Target, a VRR-NUC domain-containing protein: MTLEQKIQNDIMVAMARHGCTVFRSNAGTVQTKFGTVIKLAPKGWPDITGFRHSDGKIILIEVKNETGKLRKDQIKFQKFIENKPVLYGVCRSVEDAIGLIESN

Starting design, an 89-residue minibinder: EKYEVDLNDPITVKDKDGKEVEYMVGYATYVDEDGNFKEEYYLFKYDSKKNEARMLFEITEKQANELDELDEDEAEKKLLEILEEKGEI

The site centers on target residues 24 to 43. Binder strands 1 and 5 pair with this stretch through backbone hydrogen bonds, near hydrophobic V30, I38 and L40. Basic target residues, including K33, K43 and R71, and the target's N-terminus complete the surface.

Every structure and binding effect here is computed, not measured. Each mutant is compared with the template, the best design so far.

## Y27W and N51F

Binder Y27 rests against target M1 and Q5, while binder N51 hydrogen-bonds to the backbone of target L40 and A41. What do larger aromatics do here?

Prediction: The pair is expected to reduce affinity. W27 additionally reaches target R24. F51 keeps its backbone pairing and meets target P42, but loses the other hydrogen bonds, which the added packing may not repay.

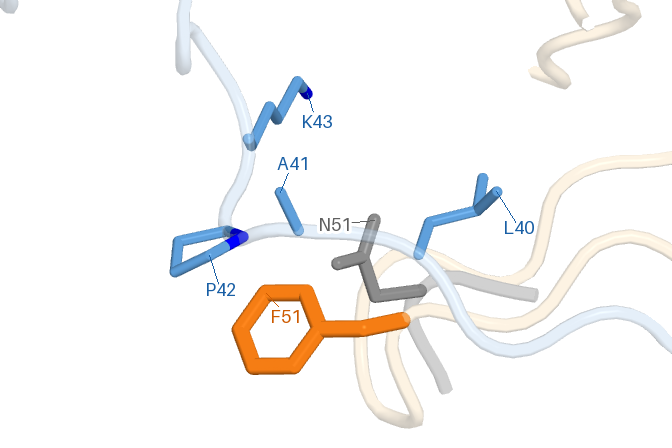
Binder N51F near target L40, A41, P42 and K43, with the old side chain gray, the new one orange and target residues blue. Only one of the repeated predictions is pictured each time, with dashes for its possible hydrogen bonds; some don't hold up in repeat predictions, and the text doesn't count them.

## E22Y and E61I

Binder E22 forms a salt bridge with target R71, and binder E61 hydrogen-bonds to the backbone of target M1. Can uncharged side chains replace them?

Prediction: The calculation disfavors this mutant. Y22 finds no lasting partner, and I61 only grazes target M1. Either lost polar interaction could be responsible.

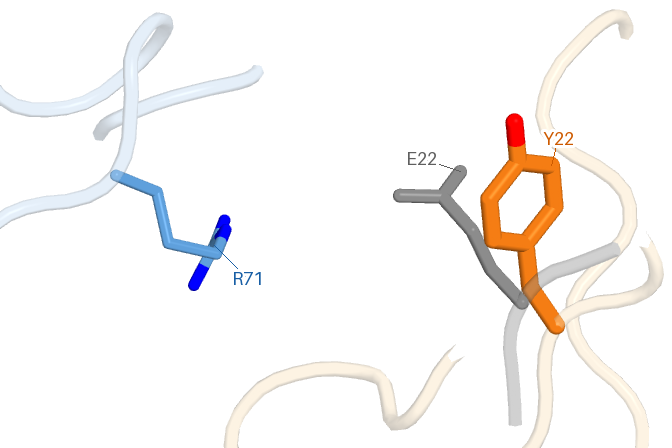
Binder E22Y beside target R71.

## K2H and E39D

On strand 1, binder K2 lies against target T29 and Q31; on strand 4, binder E39 just brushes target M1. How do shorter replacements fare?

Prediction: The predicted effect is negative. Both positions keep the same partners, so the contacts do not explain the decline.

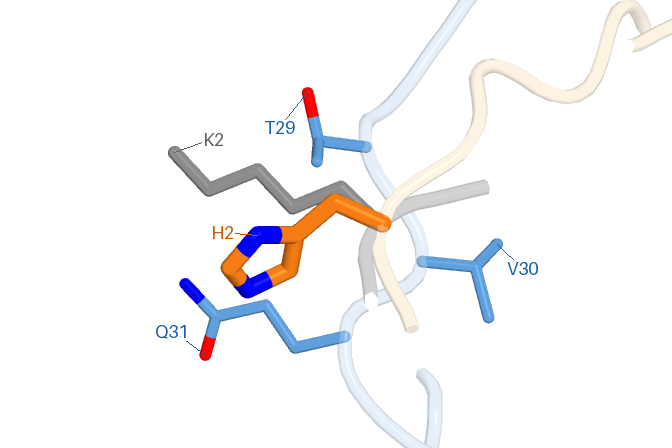
Binder K2H with target T29, V30 and Q31.

## E22W and A53I

Binder E22 pairs with target R71, and binder A53, on strand 5, bonds backbone to backbone with target I38. What happens when both become bulky and hydrophobic?

Prediction: The mutant is far less likely to bind, by the model. No reliable bound arrangement emerges, so new contacts cannot be read. Tryptophan cannot form a salt bridge, and isoleucine may crowd the paired strands.

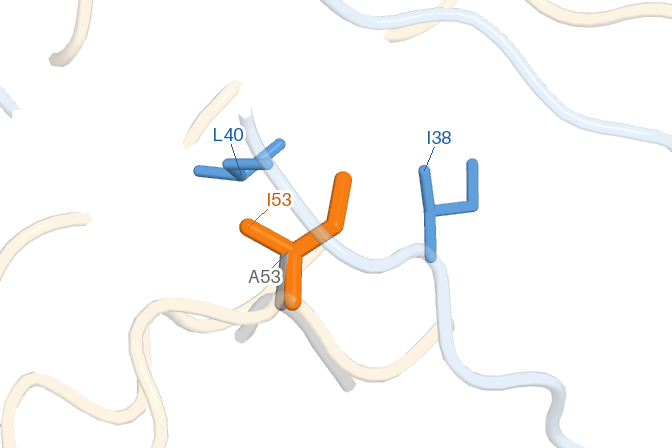
Binder A53I near target I38 and L40.

## P10E and N65S

Binder P10, in a loop, touches target R71 and hydrogen-bonds to it through the backbone. Binder N65, on helix 1, skims target M1 and T2. What follows from this double change?

Prediction: These mutations are predicted to stabilize the complex, and the mutant becomes the template. E10 retains the backbone bond and adds a salt bridge to target K43, while S65 stays peripheral. The new charge pair is a plausible cause, though neither mutation is tested alone.

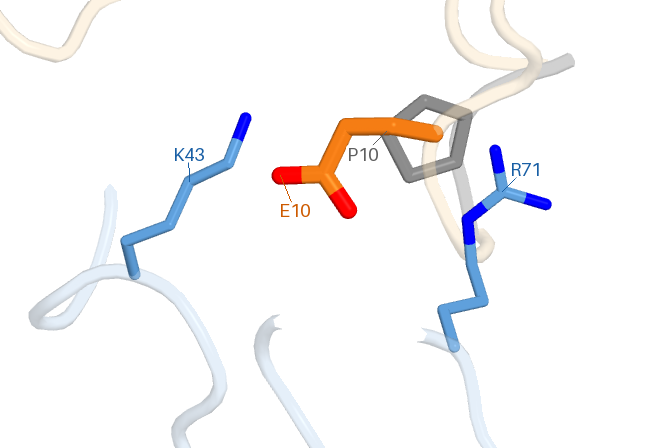
Binder P10E with target K43 and R71.

## E10D and D68A

Binder E10 now reaches target K43. Binder D68 hydrogen-bonds to the backbone of target E4, close to that residue's negative charge. Does trimming both side chains matter?

Prediction: Affinity is expected to fall. D10 bridges to target R71 instead of K43 and sits near acidic target D73. A68 loses steady contact, and binder D9 loses its salt bridge to target K64. Aspartate may be too short to serve as glutamate does.

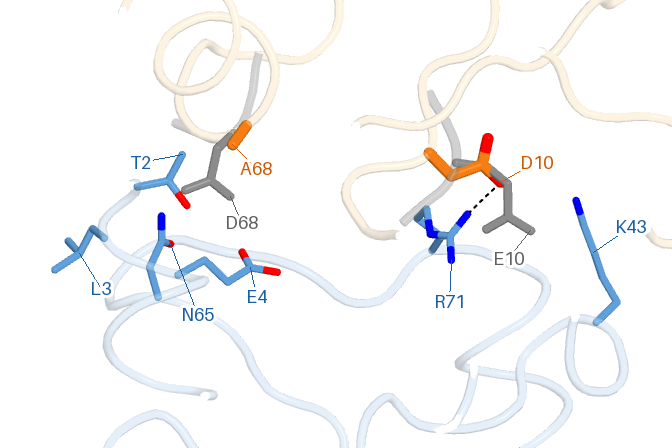
Binder E10D and D68A, with target residues including E4, K43 and R71.

## K2N and L7W

Binder K2 contacts target T29. Binder L7 pairs with the backbone of target N26 and nestles against I38. How does the strand respond?

Prediction: The calculation strongly disfavors the pair. N2 hardly meets target T29. W7 touches target N26, I38 and L40, but its backbone pairing disappears, as does binder E10's bond to target R71. The large ring probably displaces the strand.

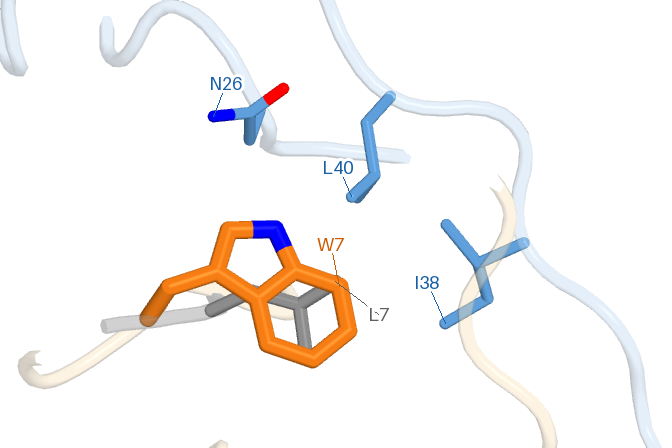
Binder L7W among target N26, I38 and L40.

## T12S and E61A

In the template, binder T12 on strand 2 hydrogen-bonds to target R71, and binder E61 to the backbone of target M1. Will smaller residues serve?

Prediction: This mutant is predicted to destabilize the complex. S12 keeps a hydroxyl yet scarcely reaches target R71, and A61 has no steady partner. Losing these two hydrogen bonds likely accounts for it.

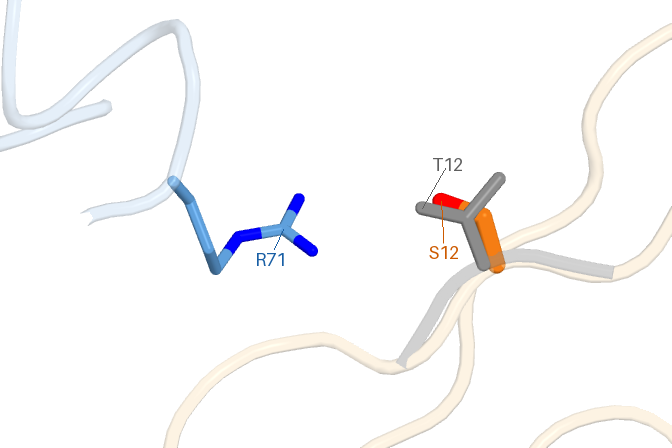
Binder T12S beside target R71.

## E40D and Y46F

On strand 4, binder E40 forms a salt bridge with target K33, and binder Y46 leans on target L40 and K43. What do two conservative swaps do?

Prediction: The predicted effect is strongly negative. D40 keeps the salt bridge, and F46 keeps target L40 but loses K43. The missing hydroxyl may matter, but so small a contact change does not explain the size of the drop.

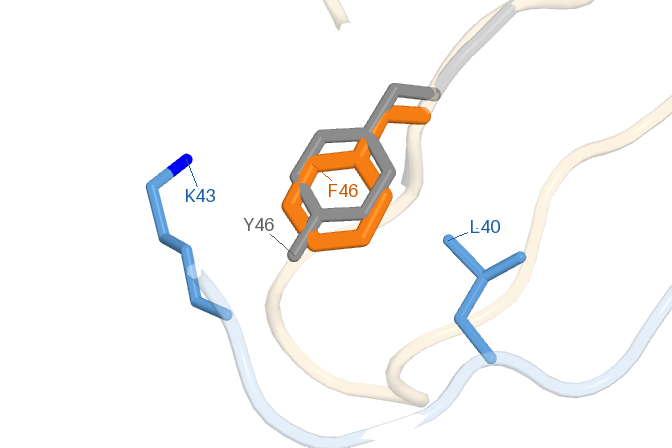
Binder Y46F with target L40 and K43.

## D6E and M55L

Binder D6 forms a salt bridge with target R24. Binder M55 pairs with the backbone of target T36 and touches T36 and K33. Are close chemical relatives interchangeable here?

Prediction: Binding is less likely, by the model. E6 preserves the salt bridge and L55 the backbone pairing, but contact between L55 and target K33 is absent. Branched leucine may lack methionine's flexible reach.

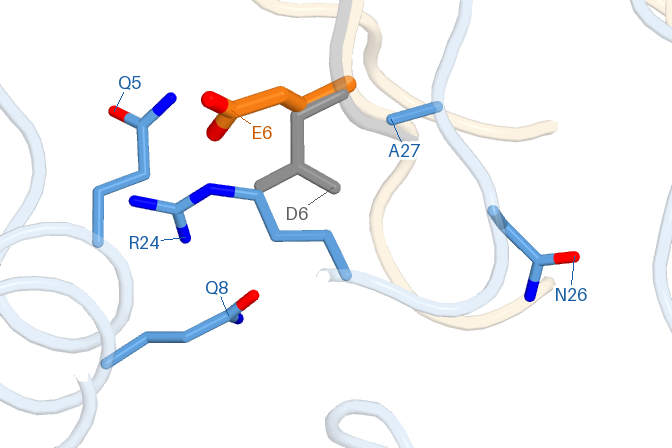
Binder D6E near target R24, N26 and A27.

## E10R and E22Y

Binder E10 and E22 both form salt bridges with target K43 in the template. What if one turns positive and the other aromatic?

Prediction: The mutant is expected to reduce affinity sharply. R10 pairs with target D73 but sits beside the like charge of R71, and Y22 again lacks a stable partner. Losing both bridges to target K43 while adding repulsion is the likely cost.

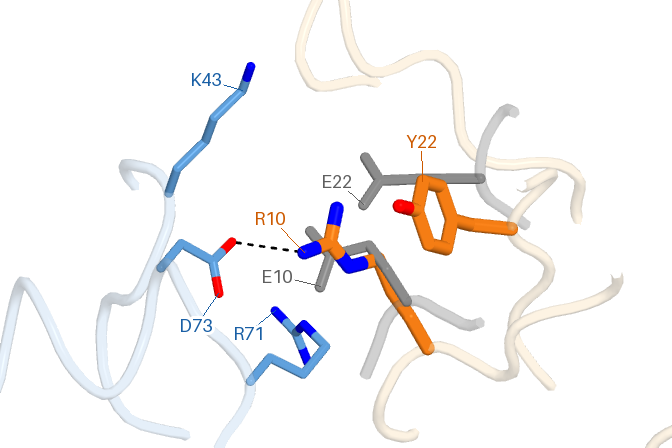
Binder E10R and E22Y with target K43, R71 and D73.

## A53F and A64Q

Binder A53 pairs with target I38 and touches L40, while binder A64 lightly meets target T2. What does enlarging both alanines do?

Prediction: The complex is predicted to be greatly destabilized. Q64 remains marginal. F53 pairs with target V37 instead of I38, and binder L7 also switches from I38 to V37. This suggests that bulk at position 53 pushes the strands out of register, consistent with the A53I mutant.

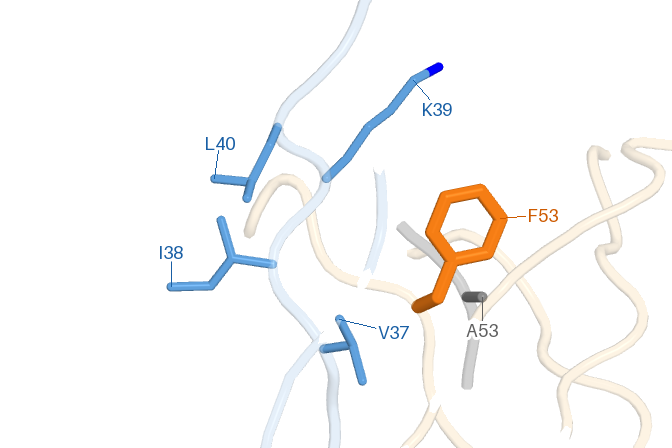
Binder A53F along target V37, I38, K39 and L40.

## D6Y and E10Y

Binder D6 and E10 form salt bridges with target R24 and K43, respectively. How do two tyrosines compare?

Prediction: The calculation favors this mutant, which becomes the template and carries S65 forward. Y6 lies against target R24 and A27. Y10 covers target L40 and K43 and keeps the backbone bond to R71, while binder E22 still bridges to K43. Aromatic rings can lie along arginine and lysine side chains, which may outweigh the lost charge pairs, though the two contributions cannot be separated.

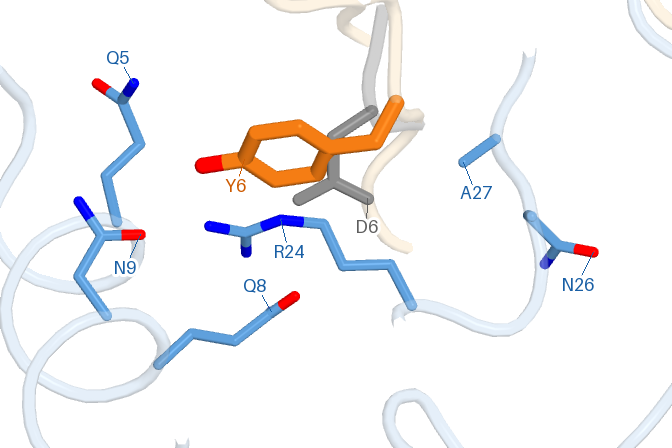
Binder D6Y near target R24, N26 and A27.

## E4Q and E22K

Binder E4 hydrogen-bonds to target T29, and binder E22 now bridges to both target K43 and R71. What comes of neutralizing one and reversing the other?

Prediction: Expected affinity drops steeply. Q4 keeps target T29 and adds a bond to the backbone of G28. K22 has no lasting contact, and binder Y10 leaves target L40 and K43. A positive charge probably suits this basic patch poorly.

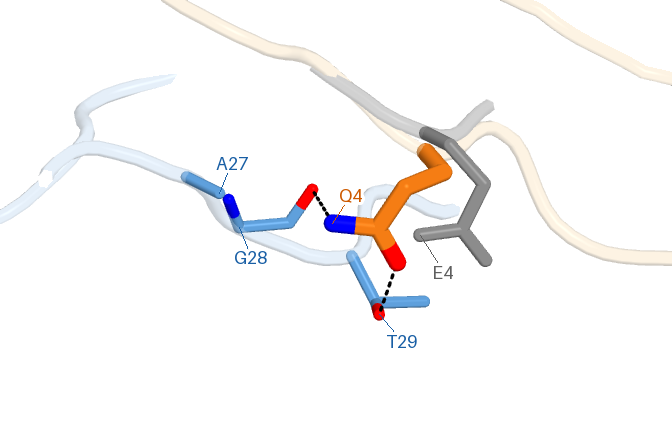
Binder E4Q with target A27, G28 and T29.

## Y3F and Y41F

Binder Y3 pairs with target V30 and touches V30, T32 and K33. Binder Y41 hydrogen-bonds to the backbone of target M1. Do their hydroxyls matter?

Prediction: The predicted effect is about neutral, and the template stays. F3 loses target T32 but keeps the rest, while F41 gives up its hydrogen bond. Both hydroxyls appear dispensable.

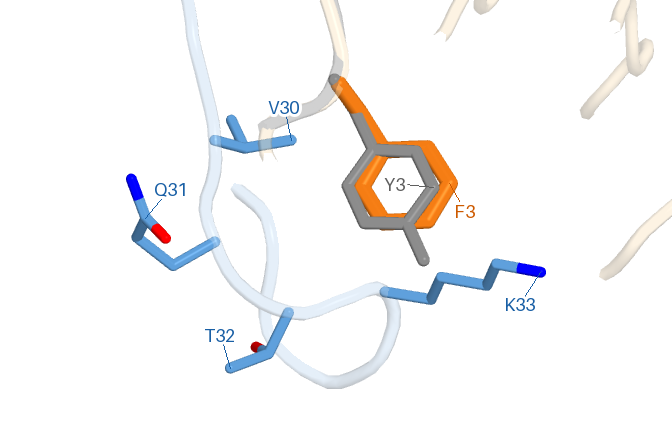
Binder Y3F with target V30, Q31, T32 and K33.

## K2S and E4W

Binder K2 and E4 both touch target T29, E4 through a hydrogen bond as well. What if one shrinks and the other grows?

Prediction: The model makes this mutant less likely to bind. S2 only brushes target V30, and W4 touches T29 without the hydrogen bond. Binder Y3 and E40 also lose target K33, suggesting that this end of the interface loosens.

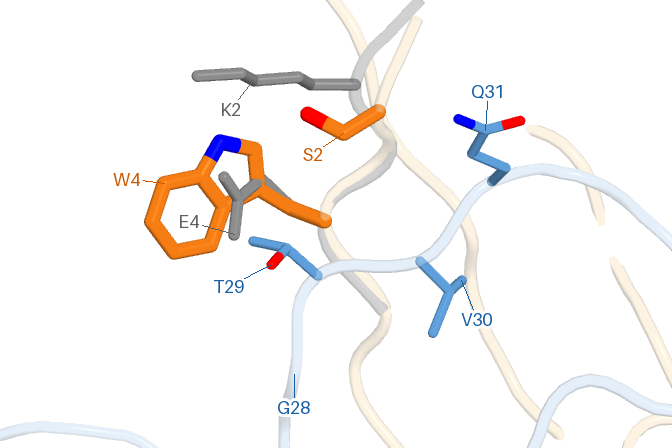
Binder E4W and K2S near target G28, T29, V30 and Q31.

## What the predictions favor

The best design is the D6Y and E10Y mutant. It differs from the start by D6Y, P10Y and N65S, and is predicted to bind far better, with a confidently modelled interface.

Final design: EKYEVYLNDYITVKDKDGKEVEYMVGYATYVDEDGNFKEEYYLFKYDSKKNEARMLFEITEKQASELDELDEDEAEKKLLEILEEKGEI

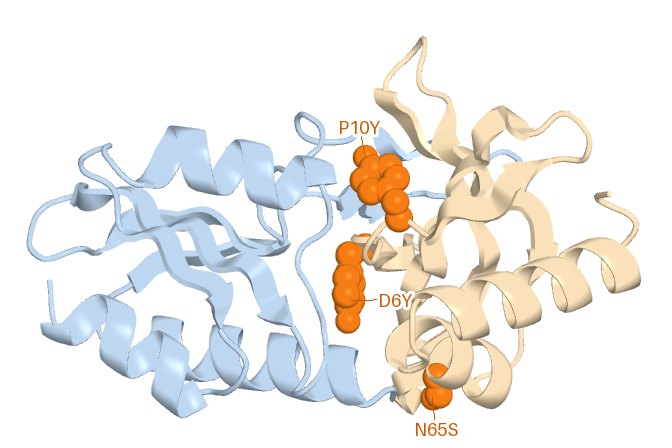
The final complex, with the target pale blue, the binder pale orange and the side chains that differ from the start as orange spheres.

The predictions favor intact strand pairing: binder positions 3, 5 and 7 with target V30, G28 and N26, and positions 51, 53 and 55 with target L40, I38 and T36. Binder L7 and a small A53 suit this core, where mutants with added bulk fare much worse.

Around it, they favor tyrosines at binder positions 6 and 10, against target R24 and K43, and an acidic E22 between target K43 and R71. Positive charge at binder 10 or 22 is best avoided. Position 3 accepts either tyrosine or phenylalanine. Because mutations come in pairs, single assignments remain tentative, but the calculations also support keeping the hydrogen-bonding binder residues E4, T12, N51 and E61, along with K2, E40, Y46 and M55.